# Nanobody design against a Pseudomonadota toxin

Target, a toxin from Pseudomonadota: MPASKRLRISGPARTDLAAIGKYTEREWGADQKRKYLDCIRQCLKSLAQNPALGMHRDDIDQGLKSHPVERHMIFYRESVNEIVIVRILHQSMDVEVNGARS

Starting nanobody (numbered sequentially, not by an antibody scheme): QVQLVESGGGSVQAGGSLRLSCAASGTTSRIKSLGWFRQAPGKEREGVAALLTRFGTEYYADSVKGRFTVSLDNAKNTVYLQMNSLKPEDTALYYCAALERVTLRLFDPSAYKYWGQGTQVTVSA

Folding the sequences together gives this model.
């Protein structure tokens, strides 16, 4: 197996993760927060091992990929040596696409 | 469908505080992304703070973290930017912006559809 790519989490994605944790803890407590964040972290590691798992989302932004985890969607980019986690957003959020101009 | 009007700008000495307001009208219940931008003379417009309305998540540019706070008052349809510990480098025309969808490009002016006219903030040494 090729070596996993380096996993980098952007500033906005770190903010997204903190917000997910805060909301989950408020609604369901510390144990559920830990389990949910662990689930997300494992998914991020899987994407670093196999970045091709995601769907291409050039409709949102050139080179962007997405992959679901539980009730959230991970948005990321792949480069030669790393993947960059751009955002982690709740699946109910209606993300702007280039072809959906109002 | 959405109109934005900024207010609260003015002149203040370094170390001072100002609170900007952005009153929204029209189909405001559809707004999902909110941003505060600024433009100094001779510079490009830059994002300073953003807010996603679904969960109230706040995002800040590194240059203003810890000094600025963005907030939303749904009852008044008003977005605020509280600016503390102001520096001369914060001098700029400040704009609020809105979008009816979530943007991944929080600090990119081209991602936002609705804009206010701007309010001037001047910080003297």
């Amino acid at each position: 197996m090729p070596a996993s790519k380096r996993l980098r989490i952007s500033g906005p994605a770190r903010t997204d993760l903190a917000a997910i944790g805060k909301y989950t803890e408020r609604e369901w407590g510390a144990d559920q927060k830990r389990k949910y964040l662990d689930c997300i972290r494992q998914c991020l590691k899987s994407l670093a091992q196999n970045p091709a798992l995601g769907m291409h989302r050039d409709d949102i932004d050139q080179g962007l990929k997405s992959h679901p985890v539980e009730r959230h969607m991970i948005f990321y980019r792949e480069s030669v040596n790393e993947i960059v986690i751009v955002r982690i957003l709740h699946q109910s959020m209606d993300v702007e696409v280039n072809g959906a101009r109002s | 469908q959405v109109q934005l009007v900024e207010s609260g700008g003015g002149s203040v000495q370094a170390g001072g505080s100002l609170r900007l307001s952005c009153a929204a009208s029209g189909t405001t219940s559809r707004i999902k992304s909110l941003g505060w931008f600024r433009q100094a003379p001779g510079k490009e417009r830059e994002g300073v703070a953003a807010l996603l309305t679904r969960f109230g998540t706040e995002y800040y540019a590194d240059s203003v973290k810890g000094r600025f706070t963005v907030s939303l008052d749904n009852a008044k349809n008003t977005v605020y930017l509280q600016m503390n510990s102001l520096k001369p480098e914060d001098t700029a025309l400040y704009y609020c912006a809105a979008l009816e969808r979530v943007t991944l490009r929080l600090f990119d002016p081209s991602a936002y559809k609705y804009w206010g006219q701007g309010t001037q903030v001047t910080v003297s040494a």

All structures and binding changes described here are computational predictions rather than experimental observations.

## CDR2 and the middle of CDR3

Mutant 1 combines R54L and L104E in the nanobody, and predicted binding is far weaker than for the starting design. Originally, R54 hydrogen-bonds to target S92 and touches M93, while L104 lies against target I60, F75, R87 and V95. The mutant cannot be placed reliably, possibly because a carboxylate suits that largely nonpolar patch poorly.

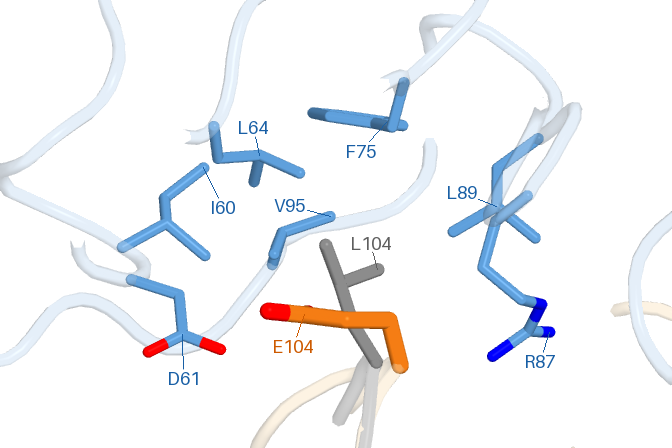
L104E laid onto the earlier pose near target I60, F75, R87 and V95, with the old side chain gray, the new one orange and target residues blue. Dashes in these pictures mark polar contacts in a single prediction; some don't hold up in repeat predictions, and the text doesn't count them.

Mutant 2, the starting design with E100Y and L106F, is expected to be a weaker binder. Position 100 makes no steady contact either way. F106 keeps the leucine's contact with target R87 and adds P12, so the contacts do not explain the decline.

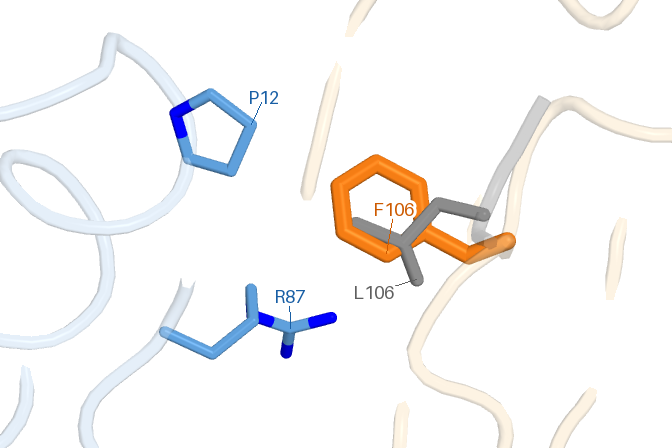
L106F beside target P12 and R87.

With Y59N and L104V, mutant 3 leaves predicted affinity about the same and is not kept. N59 still touches target P12 and T15, but trades the tyrosine's hydrogen bonds to D16 and R87 for one to T15. V104 stays in the nonpolar patch, exchanging target V95 for L64. Binder R105 gains a salt bridge to target E96, which may offset contacts lost by binder R54 and F55.

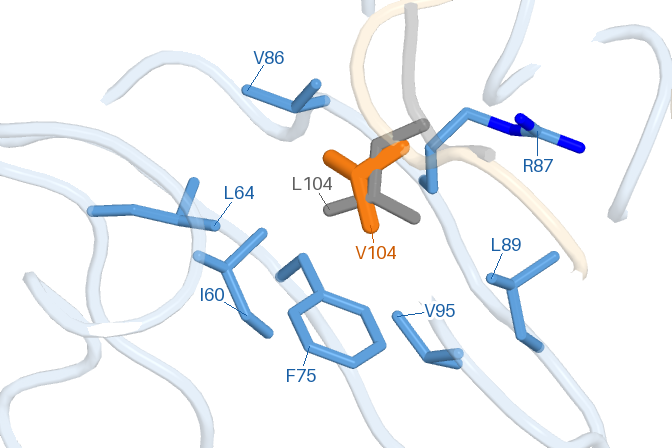
L104V among target I60, L64, F75 and R87.

Mutant 4 carries F55Y and E58T, and predicted affinity decreases. F55 rests against target Y23, H90 and M93, whereas Y55 retains only M93, perhaps because the hydroxyl shifts the ring. Position 58 only grazes target T15 before and after.

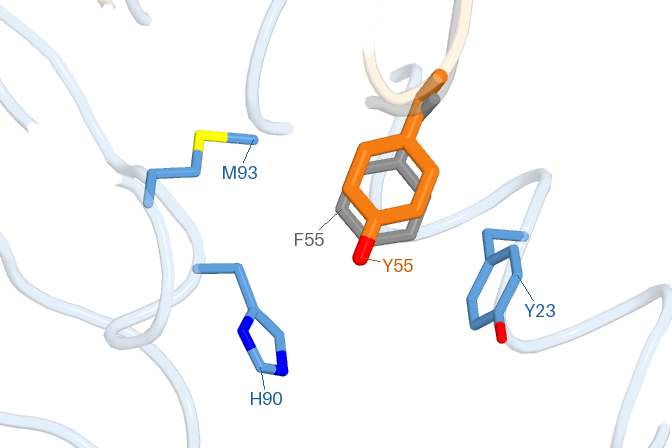
F55Y with target Y23, H90 and M93.

R54Y and Y59P, in mutant 5, are expected to reduce affinity sharply. No dependable complex emerges. Proline cannot reproduce the hydrogen bonds from Y59 to target D16 and R87 and may distort the backbone, while the arginine that bonds to target S92 is also gone.

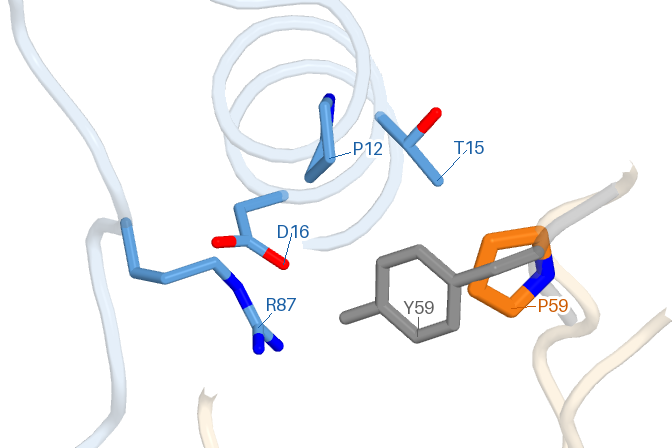
Y59P laid onto the earlier pose near target P12, T15, D16 and R87.

## CDR3 along target M93 to E96 and the F75 patch

Mutant 6 introduces R101K and V102K, and is expected to be a much weaker binder than the starting design, still the best design so far. There, binder R101 forms salt bridges with target D94 and E96. V102 pairs its backbone with those same residues and nestles against target M93 and V95. The mutant's placement is uncertain, but a long, charged lysine at 102 plausibly disturbs this close pairing.

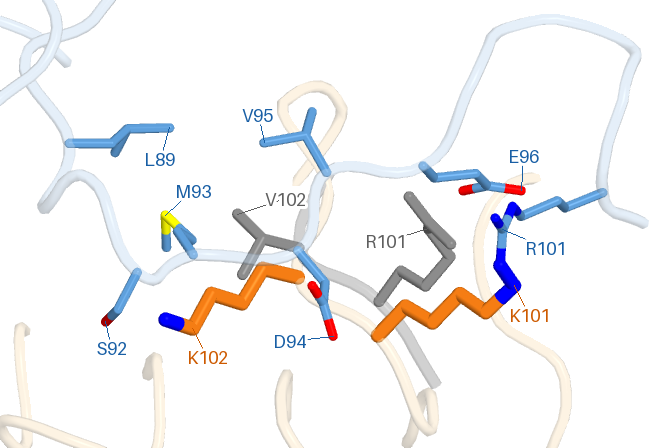
V102K and R101K near target M93, D94, V95 and E96.

For mutant 7, V102R with K113N, predicted affinity decreases steeply. Its position on the toxin is unresolved. Since K113 has no steady contact to lose, the likelier cause is arginine replacing the compact valine beside target M93 and V95.

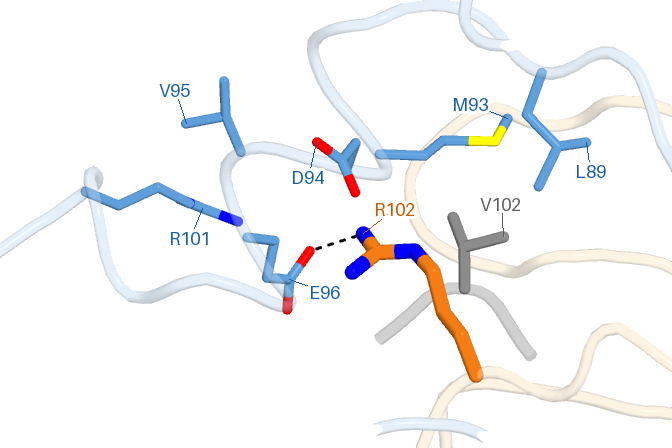
V102R near target L89, M93, D94 and V95.

Mutant 8 pairs R101Y with V102L, and predicted binding is far weaker. No reliable arrangement is found. Tyrosine cannot form salt bridges with target D94 and E96, and leucine lacks the β-branching that favors an extended backbone. Either could contribute.

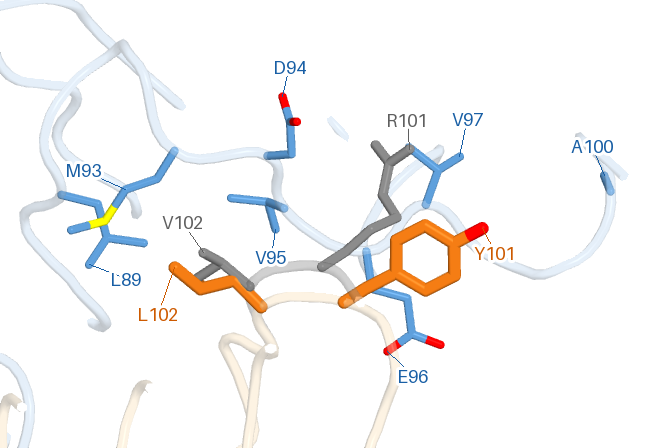
V102L and R101Y alongside target M93, D94, V95 and E96.

In mutant 9, E100S and L104K are expected to reduce affinity greatly. The new contacts cannot be assigned with confidence. E100 has no lasting target partner, which points to the cost of putting lysine's charge where leucine meets target I60, F75 and the positive R87.

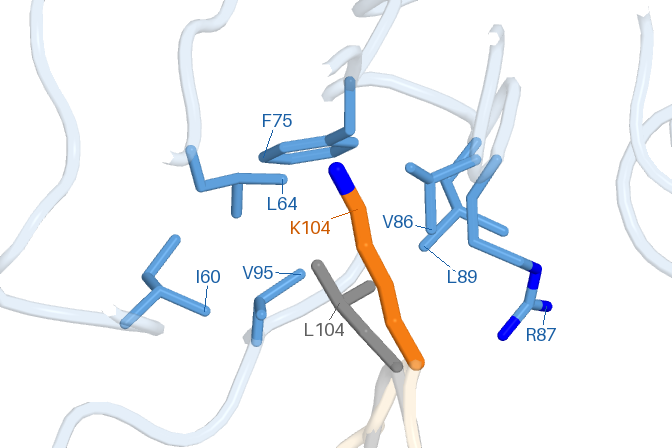
L104K laid onto the earlier pose among target I60, F75, R87 and V95.

Mutant 10, V102L with L104R, is expected to be a far weaker binder. It has no trustworthy bound structure. Both mutations lengthen side chains that touch target V95, and arginine also brings positive charge toward target R87, so crowding and repulsion are both plausible.

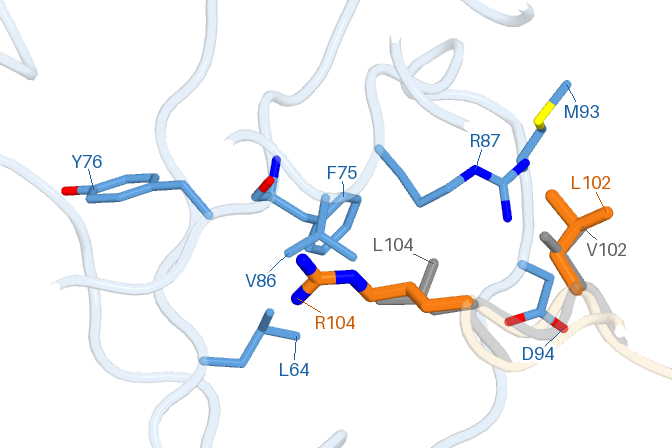
L104R and V102L laid onto the earlier pose near target F75, R87, M93 and D94.

Mutant 11 makes V102I and K113M, and predicted binding is weaker. I102 preserves the backbone hydrogen bonds to target D94 and E96 but loses M93, and binder F55 loses target H90. Position 113 still makes no steady contact. The fit at 102 may be sensitive to even one extra carbon.

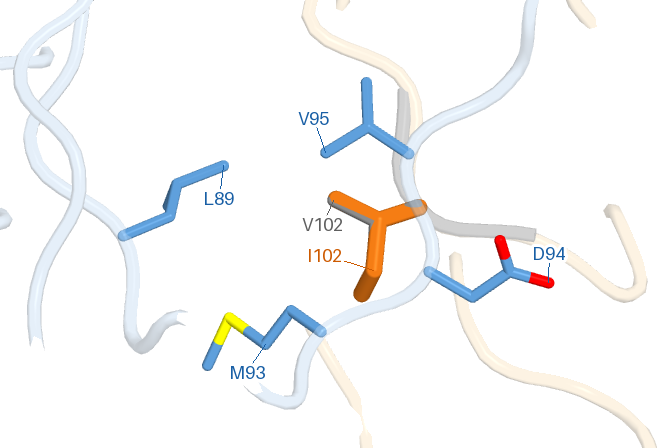
V102I beside target L89, M93, D94 and V95.

Mutant 12 carries E100G and L104T, and predicted affinity increases, making it the best design so far. G100, like the glutamate, has no steady contact. T104 keeps target F75 and R87 but not I60 or V95. Elsewhere, binder R105 reaches target D61, and binder F55 loses target Y23 and H90. These contacts do not readily explain the gain. Glycine may let the loop settle, or removing the glutamate may help near an acidic stretch of the target. Both mutations carry forward.

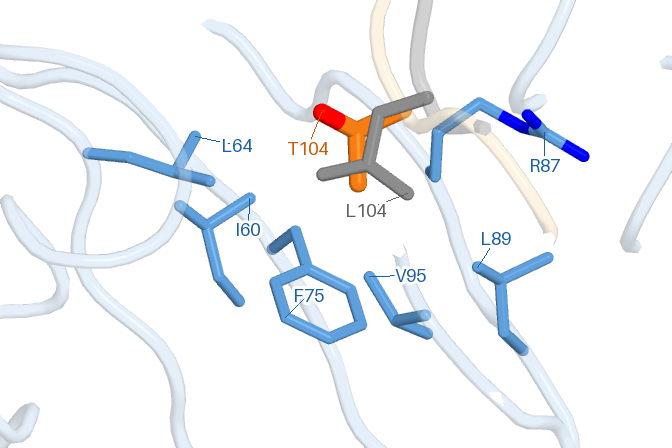
L104T among target I60, F75, R87 and V95.

## Around target M93, D94 and R87

Mutant 13 adds F55Y and T104D, and predicted binding is much weaker than for mutant 12. Beforehand, F55 touches target M93 and T104 touches target F75 and R87; afterward, the binding mode is unclear. As with glutamate at 104, the nearby target R87 seemingly fails to compensate for a charge in nonpolar surroundings.

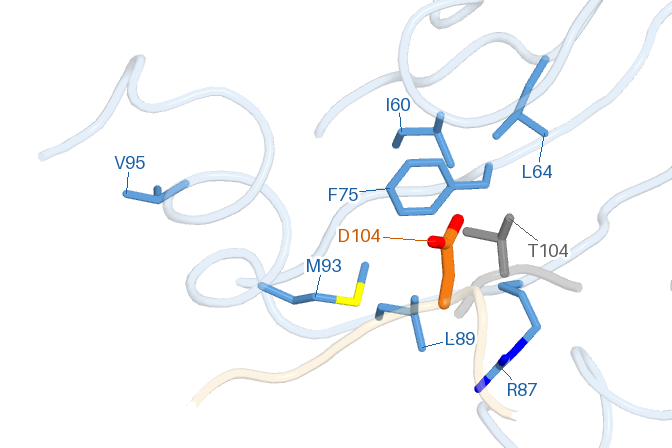
T104D near target I60, F75, R87 and L89.

F55W and R101N, in mutant 14, are expected to enhance affinity over mutant 12, and both are kept. W55 touches target M93 as the phenylalanine does. N101 replaces the salt bridge to target D94 with a hydrogen bond, stays against E96 and lets go of V95. Positive charge at binder position 101 therefore looks dispensable. The broader ring or the shorter polar side chain could supply the gain, but neither is tested alone.

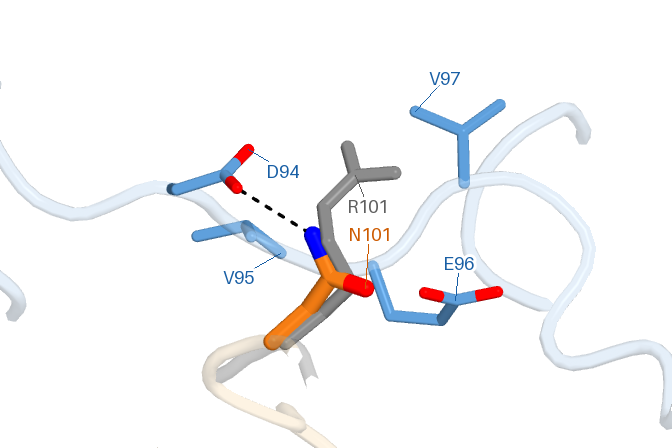
Binder R101N beside target D94, V95 and E96.

With L106Y and S110T, mutant 15 is expected to be a much weaker binder than mutant 14. L106 sits against target P12 and R87, S110 has no steady contact, and the mutant finds no convincing placement. Together with mutant 2, this suggests that an aromatic ring fits position 106 less well than leucine.

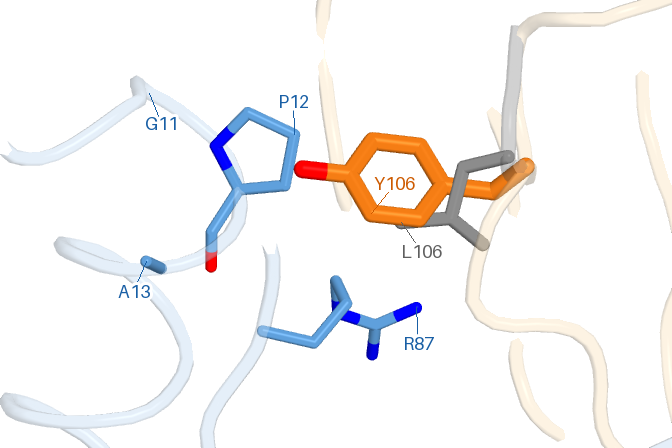
L106Y laid onto the earlier pose near target G11, P12, A13 and R87.

Mutant 16 brings Y59Q and T104W, and predicted affinity decreases greatly. In mutant 14, Y59 hydrogen-bonds to target D16 and R87, and T104 touches target I60, F75 and R87. The new complex is too uncertain to read, but tryptophan may overfill that patch, while glutamine gives up the ring lying on target P12 and T15.

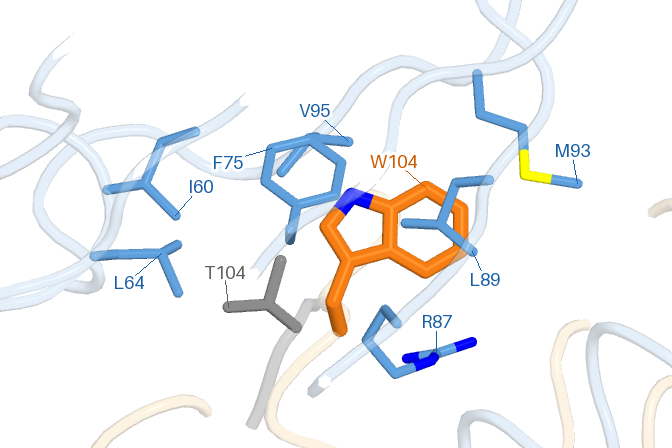
T104W laid onto the earlier pose among target I60, L64, F75 and R87.

## The CDR2 edge and the target's C-terminal tail

Mutant 17 adds R54E alone and is expected to be a stronger binder than mutant 14, so it becomes the best design so far. In this background, neither residue at 54 contacts the target steadily, so the effect is probably indirect, through overall charge or loop position. Binder L52 now touches target M93, and binder G100 and N101 hydrogen-bond to the backbone of target S102. Meanwhile, N101 loses its packing against target D94, and T104 loses target F75.

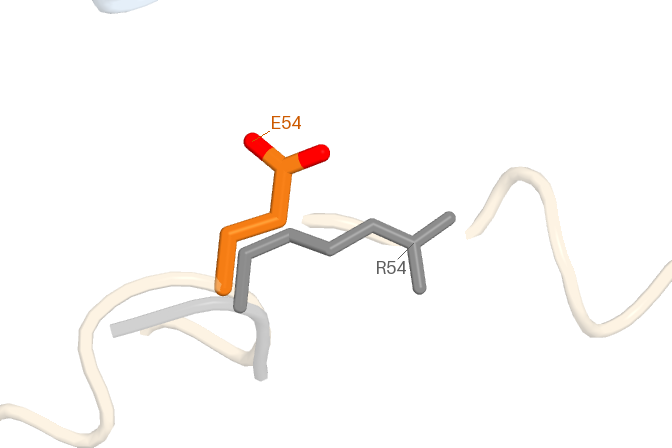
R54E, with no target residue close enough to be drawn.

Mutant 18 adds Y112A alone, and predicted binding is far weaker than for mutant 17. The backbone of Y112 hydrogen-bonds to target R101, whereas A112 makes no steady contact. Alanine has the same backbone groups, so the tyrosine ring probably holds CDR3 in shape. The salt bridge from binder K32 to target D94 also disappears, as do the contacts of binder L52 and L99 with target M93 and E96, respectively. New contacts from binder N101 and V102 apparently do not compensate.

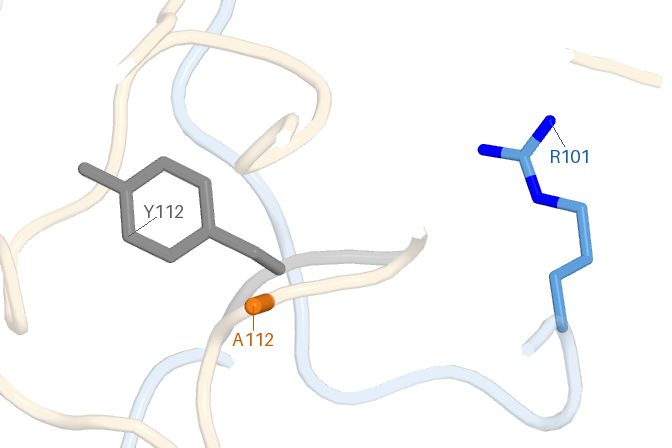
Y112A near target R101.

## The whole interface

The best design overall is mutant 17, carrying R54E, F55W, E100G, R101N and L104T. Its predicted binding is far stronger than that of the starting design, and its interface is modelled with confidence.

Final sequence: QVQLVESGGGSVQAGGSLRLSCAASGTTSRIKSLGWFRQAPGKEREGVAALLTEWGTEYYADSVKGRFTVSLDNAKNTVYLQMNSLKPEDTALYYCAALGNVTTRLFDPSAYKYWGQGTQVTVSA

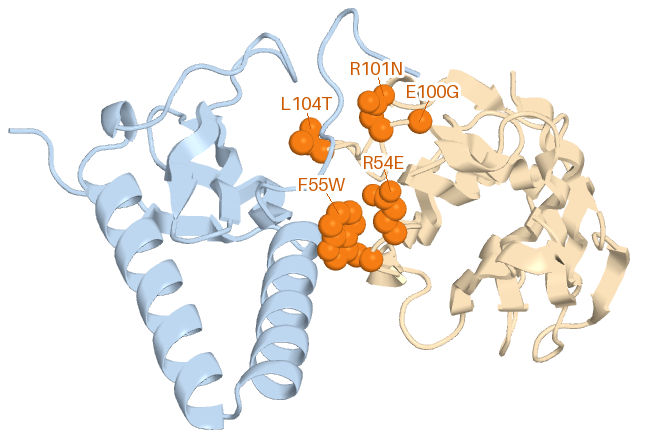
The final complex, with the target pale blue, the binder pale orange and side chains that differ from the start as orange spheres.

The predictions favor a CDR3 whose backbone pairs with target D94 and E96, with compact valine at binder position 102. Position 104, near target I60, suits a modest, uncharged side chain such as threonine, valine or leucine. Leucine at 106 covers target P12 and R87, and binder R105 and K32 supply salt bridges to the target's acidic residues. Glycine at 100 and asparagine at 101 engage the target's tail, and binder Y112 is worth keeping even though its contact runs through the backbone.

In CDR2, the predictions favor tyrosine at 59 for its hydrogen bonds to target D16 and R87, although asparagine is tolerated alongside L104V. They also favor a largely nonpolar ring at 55 against target M93, and glutamate over arginine at 54.

They argue against charge or great bulk at 104, anything larger than valine at 102, aromatic rings at 106, tyrosine at 55, proline or glutamine at 59, and alanine at 112. Only R54E and Y112A are tested singly, so the other preferences are inferred from paired mutations.